Designing a minibinder against a DUF86 domain-containing protein

The target is a DUF86 domain-containing protein from Bacteroidales.

Target sequence: MYDLELIMNGLRNIEKSLLHILDRTSWIETVDDFLKTPLGVDALDITAIRLMAVGEEIKKIEKLSKGELLSQYSEIEWKNIMGFRDFIAHAYFYIDAAVVFDTVQNNIHPLLATIQQIIADLQEYDKE

Starting binder sequence: SRVRALLEGLSDEQVQEFAELMAEENPEIFEDAEEDGVTPEELADVMLAASAQYREGIEQKAAEFRRAHQ

Predicted starting complex, target first:
Amino acid sequence: MYDLELIMNGLRNIEKSLLHILDRTSWIETVDDFLKTPLGVDALDITAIRLMAVGEEIKKIEKLSKGELLSQYSEIEWKNIMGFRDFIAHAYFYIDAAVVFDTVQNNIHPLLATIQQIIADLQEYDKE
Amino acid sequence: SRVRALLEGLSDEQVQEFAELMAEENPEIFEDAEEDGVTPEELADVMLAASAQYREGIEQKAAEFRRAHQ
């Protein structure tokens, strides 16, 4: 029913983007770390760009799976992620750095864990 | 939801009506929401969470809306 290869590629792209965010923000301990230096502003911008890309990939996976895959993993608020992408795409300059900081501190690890679980579950399914 | 908290005491239909007004006032932000399967209420919640500037504007409009419907 689904094109599992395309869905799997999308999930791996999300995984890579989340790992990239964690790597580039590993030194960020406060909101001011995003704001006080050019390196911090770069980390903020990289995080925002990667979150937007993640939202786009989630949208593609939803279309490819006809809404039937991600709904099985309800611990993640998938529509909030897609809505955040919609906001970033049109209102980037109005995003609070504190919201990005909270996202990095509290939401990236749970999302990454769920993405990795979906990948593992699909690999078991694909073995037929 | 954050929007529902601002409109405490109003019906589900009134909350939906308010969210659709927010969509009409911010067409660029909401133009992709239907294609993404994100309702106006869900995207308005994201706006409230993501930006103090948008939050202040939405809070002011929610107070006006609630007053008009009480």

All structures and outcomes here are computed predictions, and no binding was measured.

The first step changes the binder by Y54W. In the starting design, our initial baseline, Y54 sits in helix 5 and packs against the target's F87, A91 and Y94. The calculation strongly disfavors the change. No reliable bound arrangement emerges, so there are no new contacts to inspect. The larger indole ring probably does not fit the space that holds tyrosine.

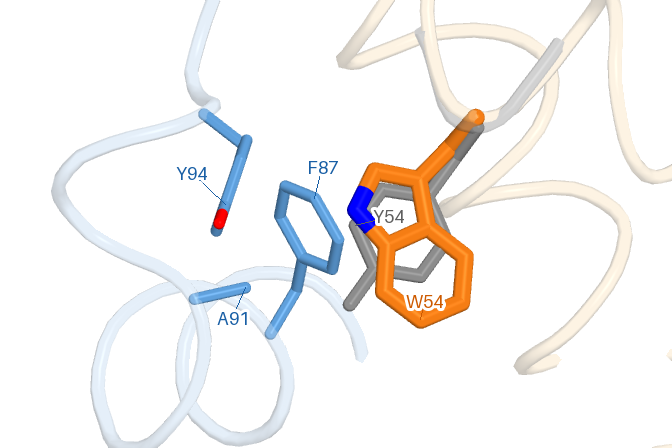
Y54W, with the old side chain in gray, the new one in orange and target residues F87, A91 and Y94 in blue. Throughout, dashed lines are the polar contacts of just the one model drawn; a bond that most other predictions lack is treated as absent in the text.

Step 2 combines D32E, D36E, V38I and V46Y. In binder helix 3, D32 and D36 form salt bridges with target R85 and K59, respectively. Loop residue V38 grazes the target, while V46 in helix 4 rests on target G83 and F84. This set is heavily disfavored, and the binder cannot be placed with confidence. Tyrosine may be too bulky for the close approach to G83, though the other changes could contribute.

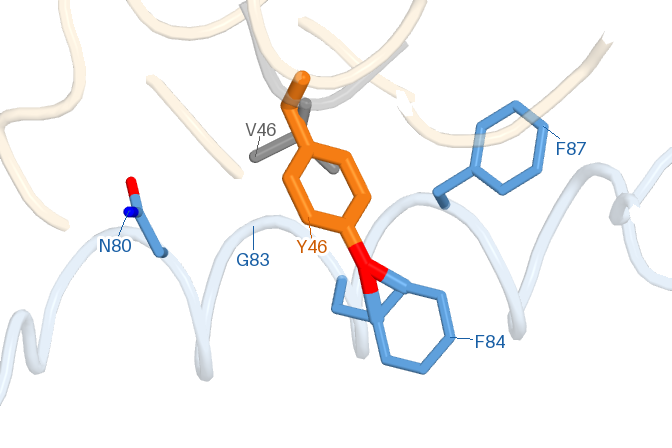
V46Y beside target residues N80, G83, F84 and F87.

Step 3 makes E42Q, L43Y and R55V. The binder's E42 pairs with target K79, its L43 lies against target G83 and D86, and its R55 just reaches target D96. The calculation comes down firmly against the variant and finds no dependable pose. Removing a charge pair and crowding G83 with a ring are both plausible causes.

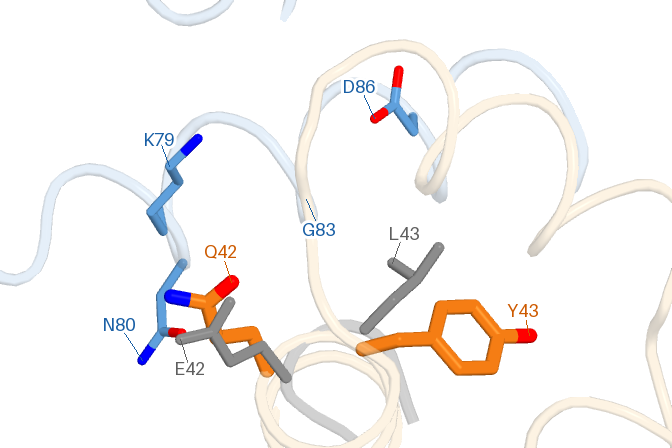
E42Q and L43Y with target residues K79, N80, G83 and D86.

In step 4, A49N, A50G and S51N alter the end of binder helix 4 and the following loop. A49 brushes target V99. A50 packs against target F84 and F87 and shares a backbone hydrogen bond with target D96. S51 touches target F87 and Y94 and hydrogen-bonds to the latter's backbone. The combination is strongly disfavored, leaving the complex uncertain. Glycine removes a packing methyl group and tends to loosen helices, and the asparagines may be too polar for this surface.

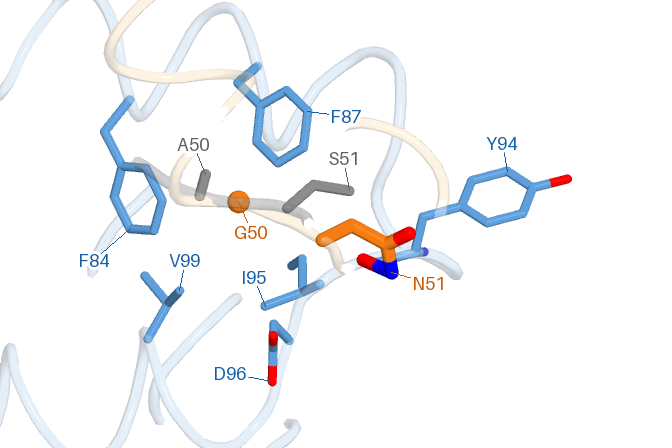
A50G and S51N near target residues F84, F87, Y94 and D96.

Step 5 tries A49W, replacing the helix 4 alanine that only skims target V99. The calculation favors it, and W49 enters the baseline. The tryptophan packs against target F84 and V99, and binder R55 gains a salt bridge with target D96. A broad ring seems able to cover hydrophobic surface that alanine leaves open. Because this is the only change, it can take the credit.

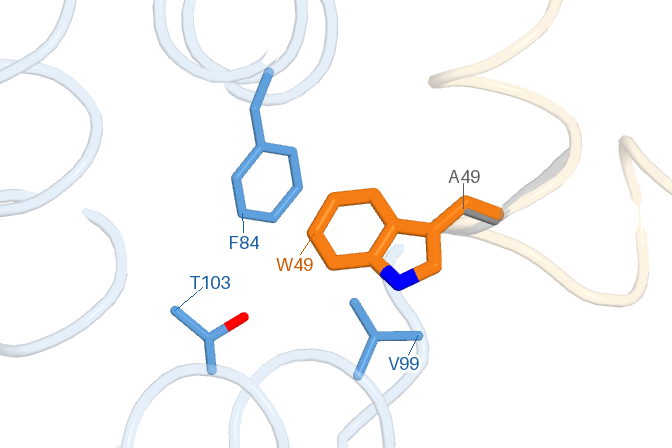
A49W with target residues F84, V99 and T103.

Step 6 introduces T39D, V46F and Y54F. Binder loop residue T39 has no lasting target contact, V46 lies on target G83 and F84, and Y54 meets target F87, A91 and Y94. The baseline is favored by a wide margin, and the variant has no trustworthy pose. An aromatic ring at position 46 again suggests crowding, but the added charge or lost hydroxyl could also matter.

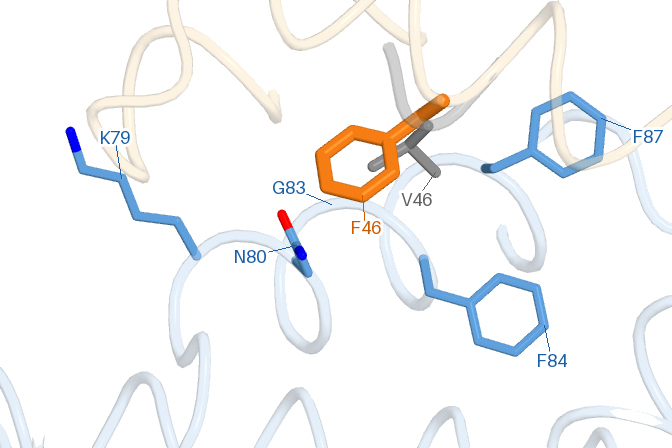
V46F among target residues K79, N80, G83, F84 and F87.

Next, step 7 applies G37D, S51D and A52E. The backbones of binder G37 and A52 hydrogen-bond to target K79 and D96, respectively, while S51 sits against target F87 and Y94. These changes are sharply disfavored, with no clear binding arrangement. One reading is that aspartate at 51 buries a charge against aromatic rings, while glutamate at 52 is repelled by D96.

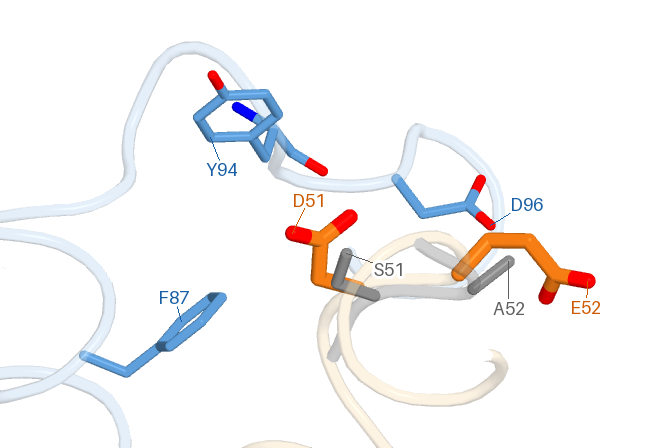
S51D and A52E beside target residues F87, Y94 and D96.

Step 8 is A50Y alone. This binder alanine tucks against target F84 and F87, with its backbone bonded to that of target D96. The calculation strongly disfavors tyrosine here and no longer positions the binder reliably. Where backbones come this close, a large ring probably pushes them apart. Neighboring positions on a helix face different directions, which may explain why 49 accepts bulk and 50 does not.

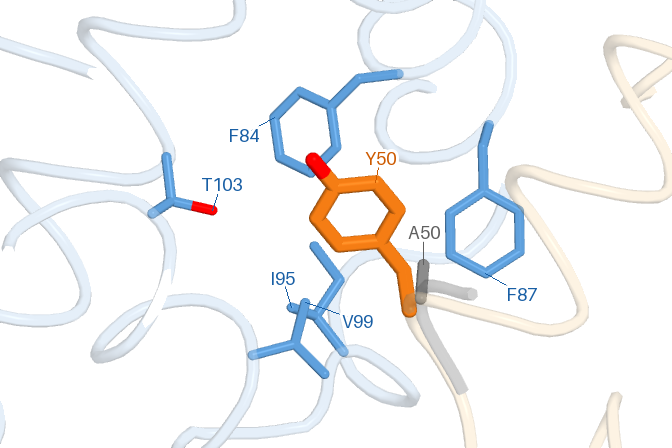
A50Y with target residues F84, F87, I95, V99 and T103.

Step 9 brings together E35D, E42W and A50F. Binder E35 and E42 form salt bridges with target K63 and K79, respectively, and A50 contacts target F84 and F87. The result is heavily disfavored and its pose unresolved. Phenylalanine at 50 likely crowds the site as tyrosine seems to, and disturbing the charge pairs may add to the cost.

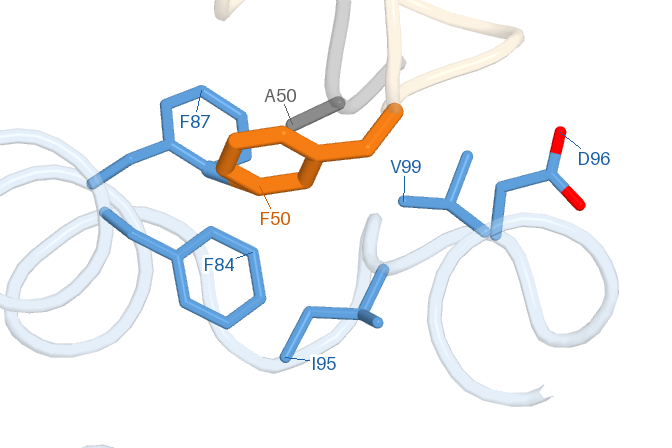
A50F near target residues F84, F87, I95, D96 and V99.

Step 10 makes G37Q, A50F, A52V and Y54F. Binder G37 and A52 bond through their backbones to target K79 and D96, while A50 and Y54 both touch target F87 and its neighbors. By a large margin, the calculation disfavors this set. Without a credible pose, contacts cannot explain why, although bulk at 50 is again a suspect.

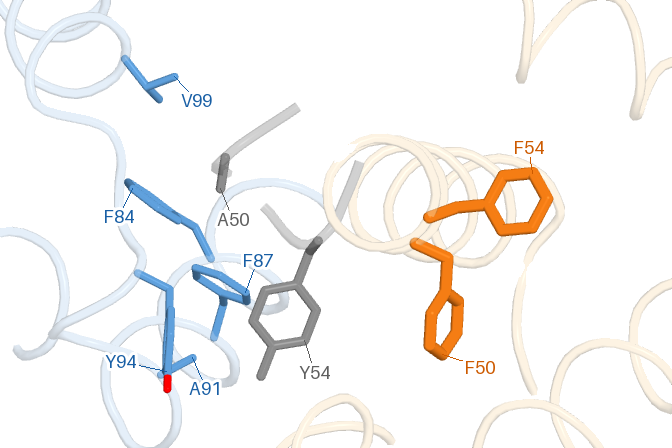
Y54F and A50F, laid onto the earlier design's pose, with target residues F84, F87, A91, Y94 and V99.

Step 11 combines E42Q, L43K, W49Y and Y54F. In the baseline, E42 pairs with target K79, L43 rests on target G83 and D86, W49 covers target F84 and V99, and Y54 meets target F87, A91 and Y94. The variant is strongly disfavored, though it does yield a pose. Y49 keeps the packing and adds hydrogen bonds to target D102, T103 and the V99 backbone. However, Q42 loses the salt bridge, K43 makes no steady contact, F54 leaves target A91, and binder G37 loses its bond to target K79. These losses apparently outweigh the new hydrogen bonds.

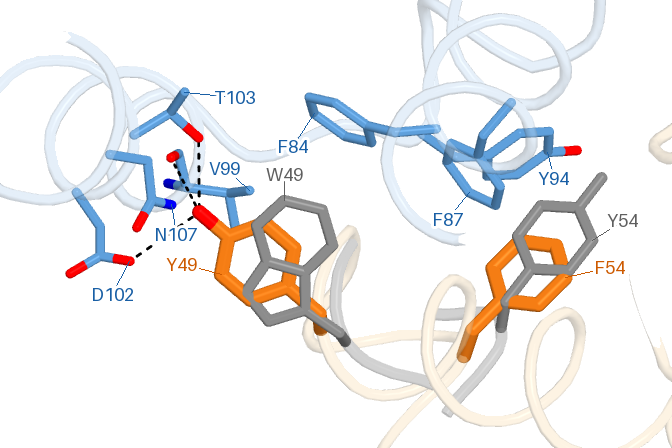
W49Y and Y54F with target residues including F84, F87, Y94, V99, D102 and T103.

Step 12 tests V15I in binder helix 2, where valine makes no persistent target contact. The calculation is essentially indifferent, so the baseline keeps valine. Isoleucine also stays off the target, which probably explains why its extra carbon matters so little.

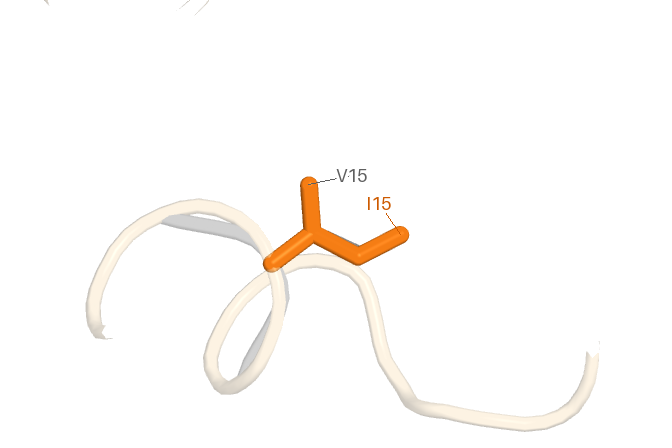
V15I, with no target residue close enough to be drawn.

In step 13 the changes are E28K, D36G and A50Q. Binder E28 packs against target H90 and bonds to it through the backbone, D36 pairs with target K59, and A50 sits on target F84 and F87. The calculation weighs heavily against the trio and offers no convincing complex. Glutamine may be too large and polar for position 50, and glycine may weaken helix 3.

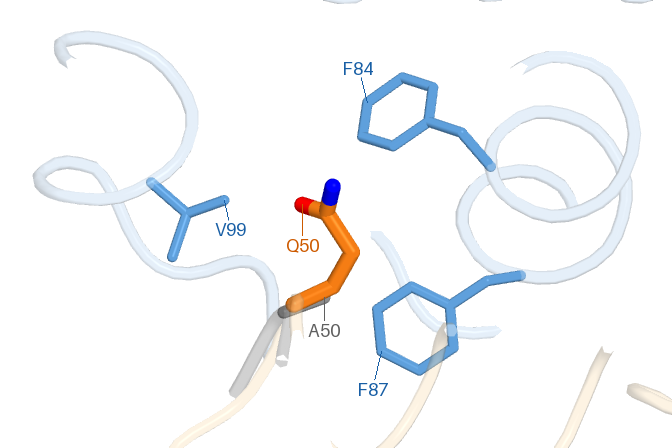
A50Q beside target residues F84, F87 and V99.

Step 14 applies E8A, D36S, L48I and E56Q. Of these binder residues, only D36 steadily contacts the target, pairing with K59 but also lying near the negatively charged D86. This set is favored, and all four changes join the baseline. S36 still packs against target K59 without the salt bridge, and binder V38 now packs against target M82. Relief of repulsion from D86 is a reasonable explanation, but the other changes may help through the binder's own fold.

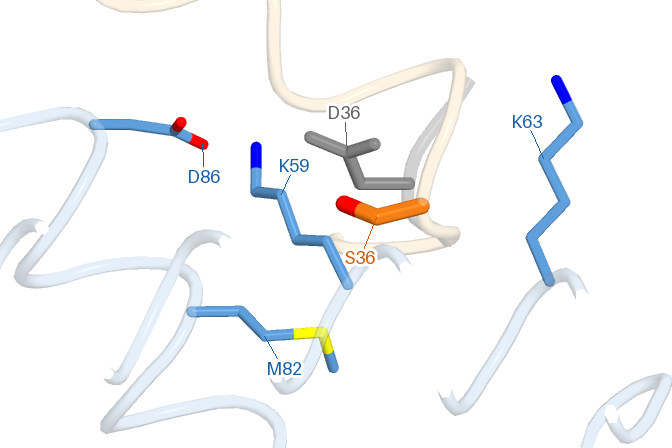
D36S with target residues K59, K63, M82 and D86.

Step 15 introduces A5E, E28K and L43M. A5 in binder helix 1 has no regular target contact, E28 touches target H90, and L43 lies on target G83 and D86. The calculation favors the variant, which becomes the baseline. E5 stays off the target, and K28 keeps the H90 packing but loses the hydrogen bond. M43 retains leucine's contacts and also reaches target F87. Binder I29 trades target F87 for H90, and binder D32 and A33 gain contacts with target D86. Flexible, nonpolar methionine may suit this spot, although its effect is not isolated.

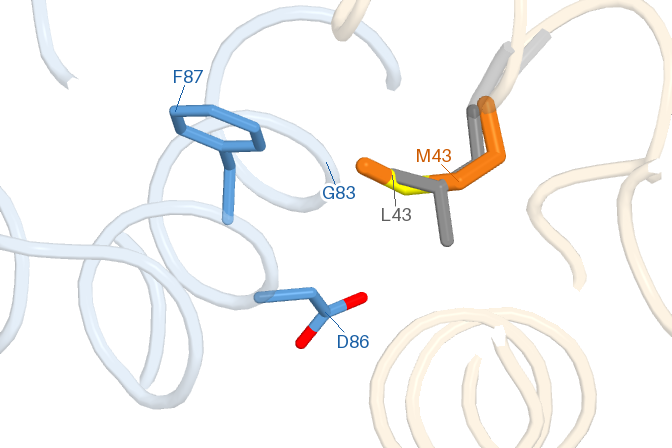
L43M near target residues G83, D86 and F87.

Step 16 makes L10M, M43Y and S51R. Binder loop residue L10 has no stable target contact, M43 spans target G83, D86 and F87, and S51 nestles against target F87 and Y94. The combination is strongly disfavored, and no secure pose remains. A rigid ring at 43 or a long, charged side chain at 51 could each disrupt the close packing.

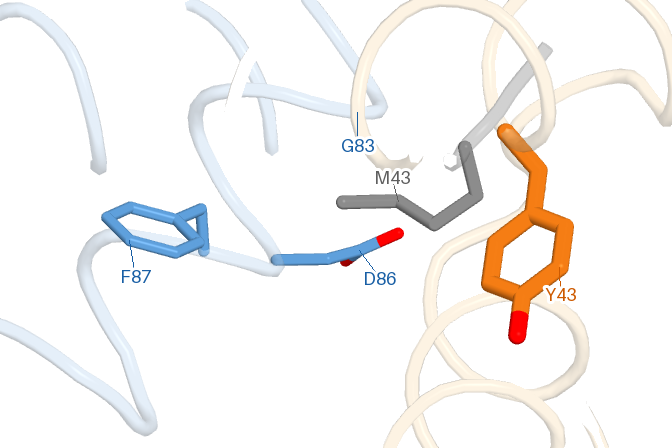
M43Y, laid onto the earlier design's pose, with target residues G83, D86 and F87.

The best design overall comes from step 15, and the calculation favors it strongly over the start, with a confidently predicted interface. It carries A5E, E8A, E28K, D36S, L43M, L48I, A49W and E56Q.

Final binder sequence: SRVRELLAGLSDEQVQEFAELMAEENPKIFEDAEESGVTPEEMADVMIWASAQYRQGIEQKAAEFRRAHQ

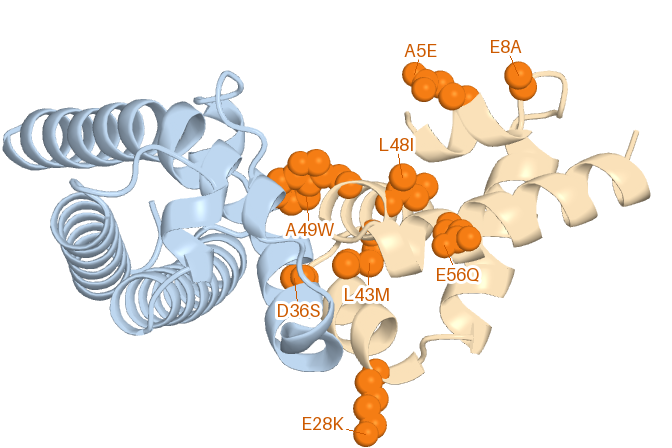
The whole final complex, with the target in pale blue, the binder in pale orange and side chains that differ from the start as orange spheres.

The predictions favor a binder that covers the target's F84, F87, Y94 and V99 with side chains of well-matched size. Tryptophan at binder position 49 is the one gain shown in isolation. Around it, the favored design has nonpolar M43, V46 and M47, small A50 and S51, and tyrosine at 54. The stretch from 50 to 52 also supplies hydrogen bonds to target Y94 and D96.

On the polar side, the favored design keeps acidic binder residues at 32 and 42, opposite target R85 and K79, and glycine at 37 for a backbone bond to K79. Binder K28 and I29 pack against target H90. Neutral S36 hydrogen-bonds to target K59 without placing another negative charge near target D86.

The clearest things to avoid are tyrosine at binder position 50 and tryptophan at 54, each disfavored alone. Evidence from combined changes is less certain, but it also argues against other replacements of A50, aromatic rings at 43 or 46, lysine at 43, loss of the acid at 42, and larger or charged residues at 51.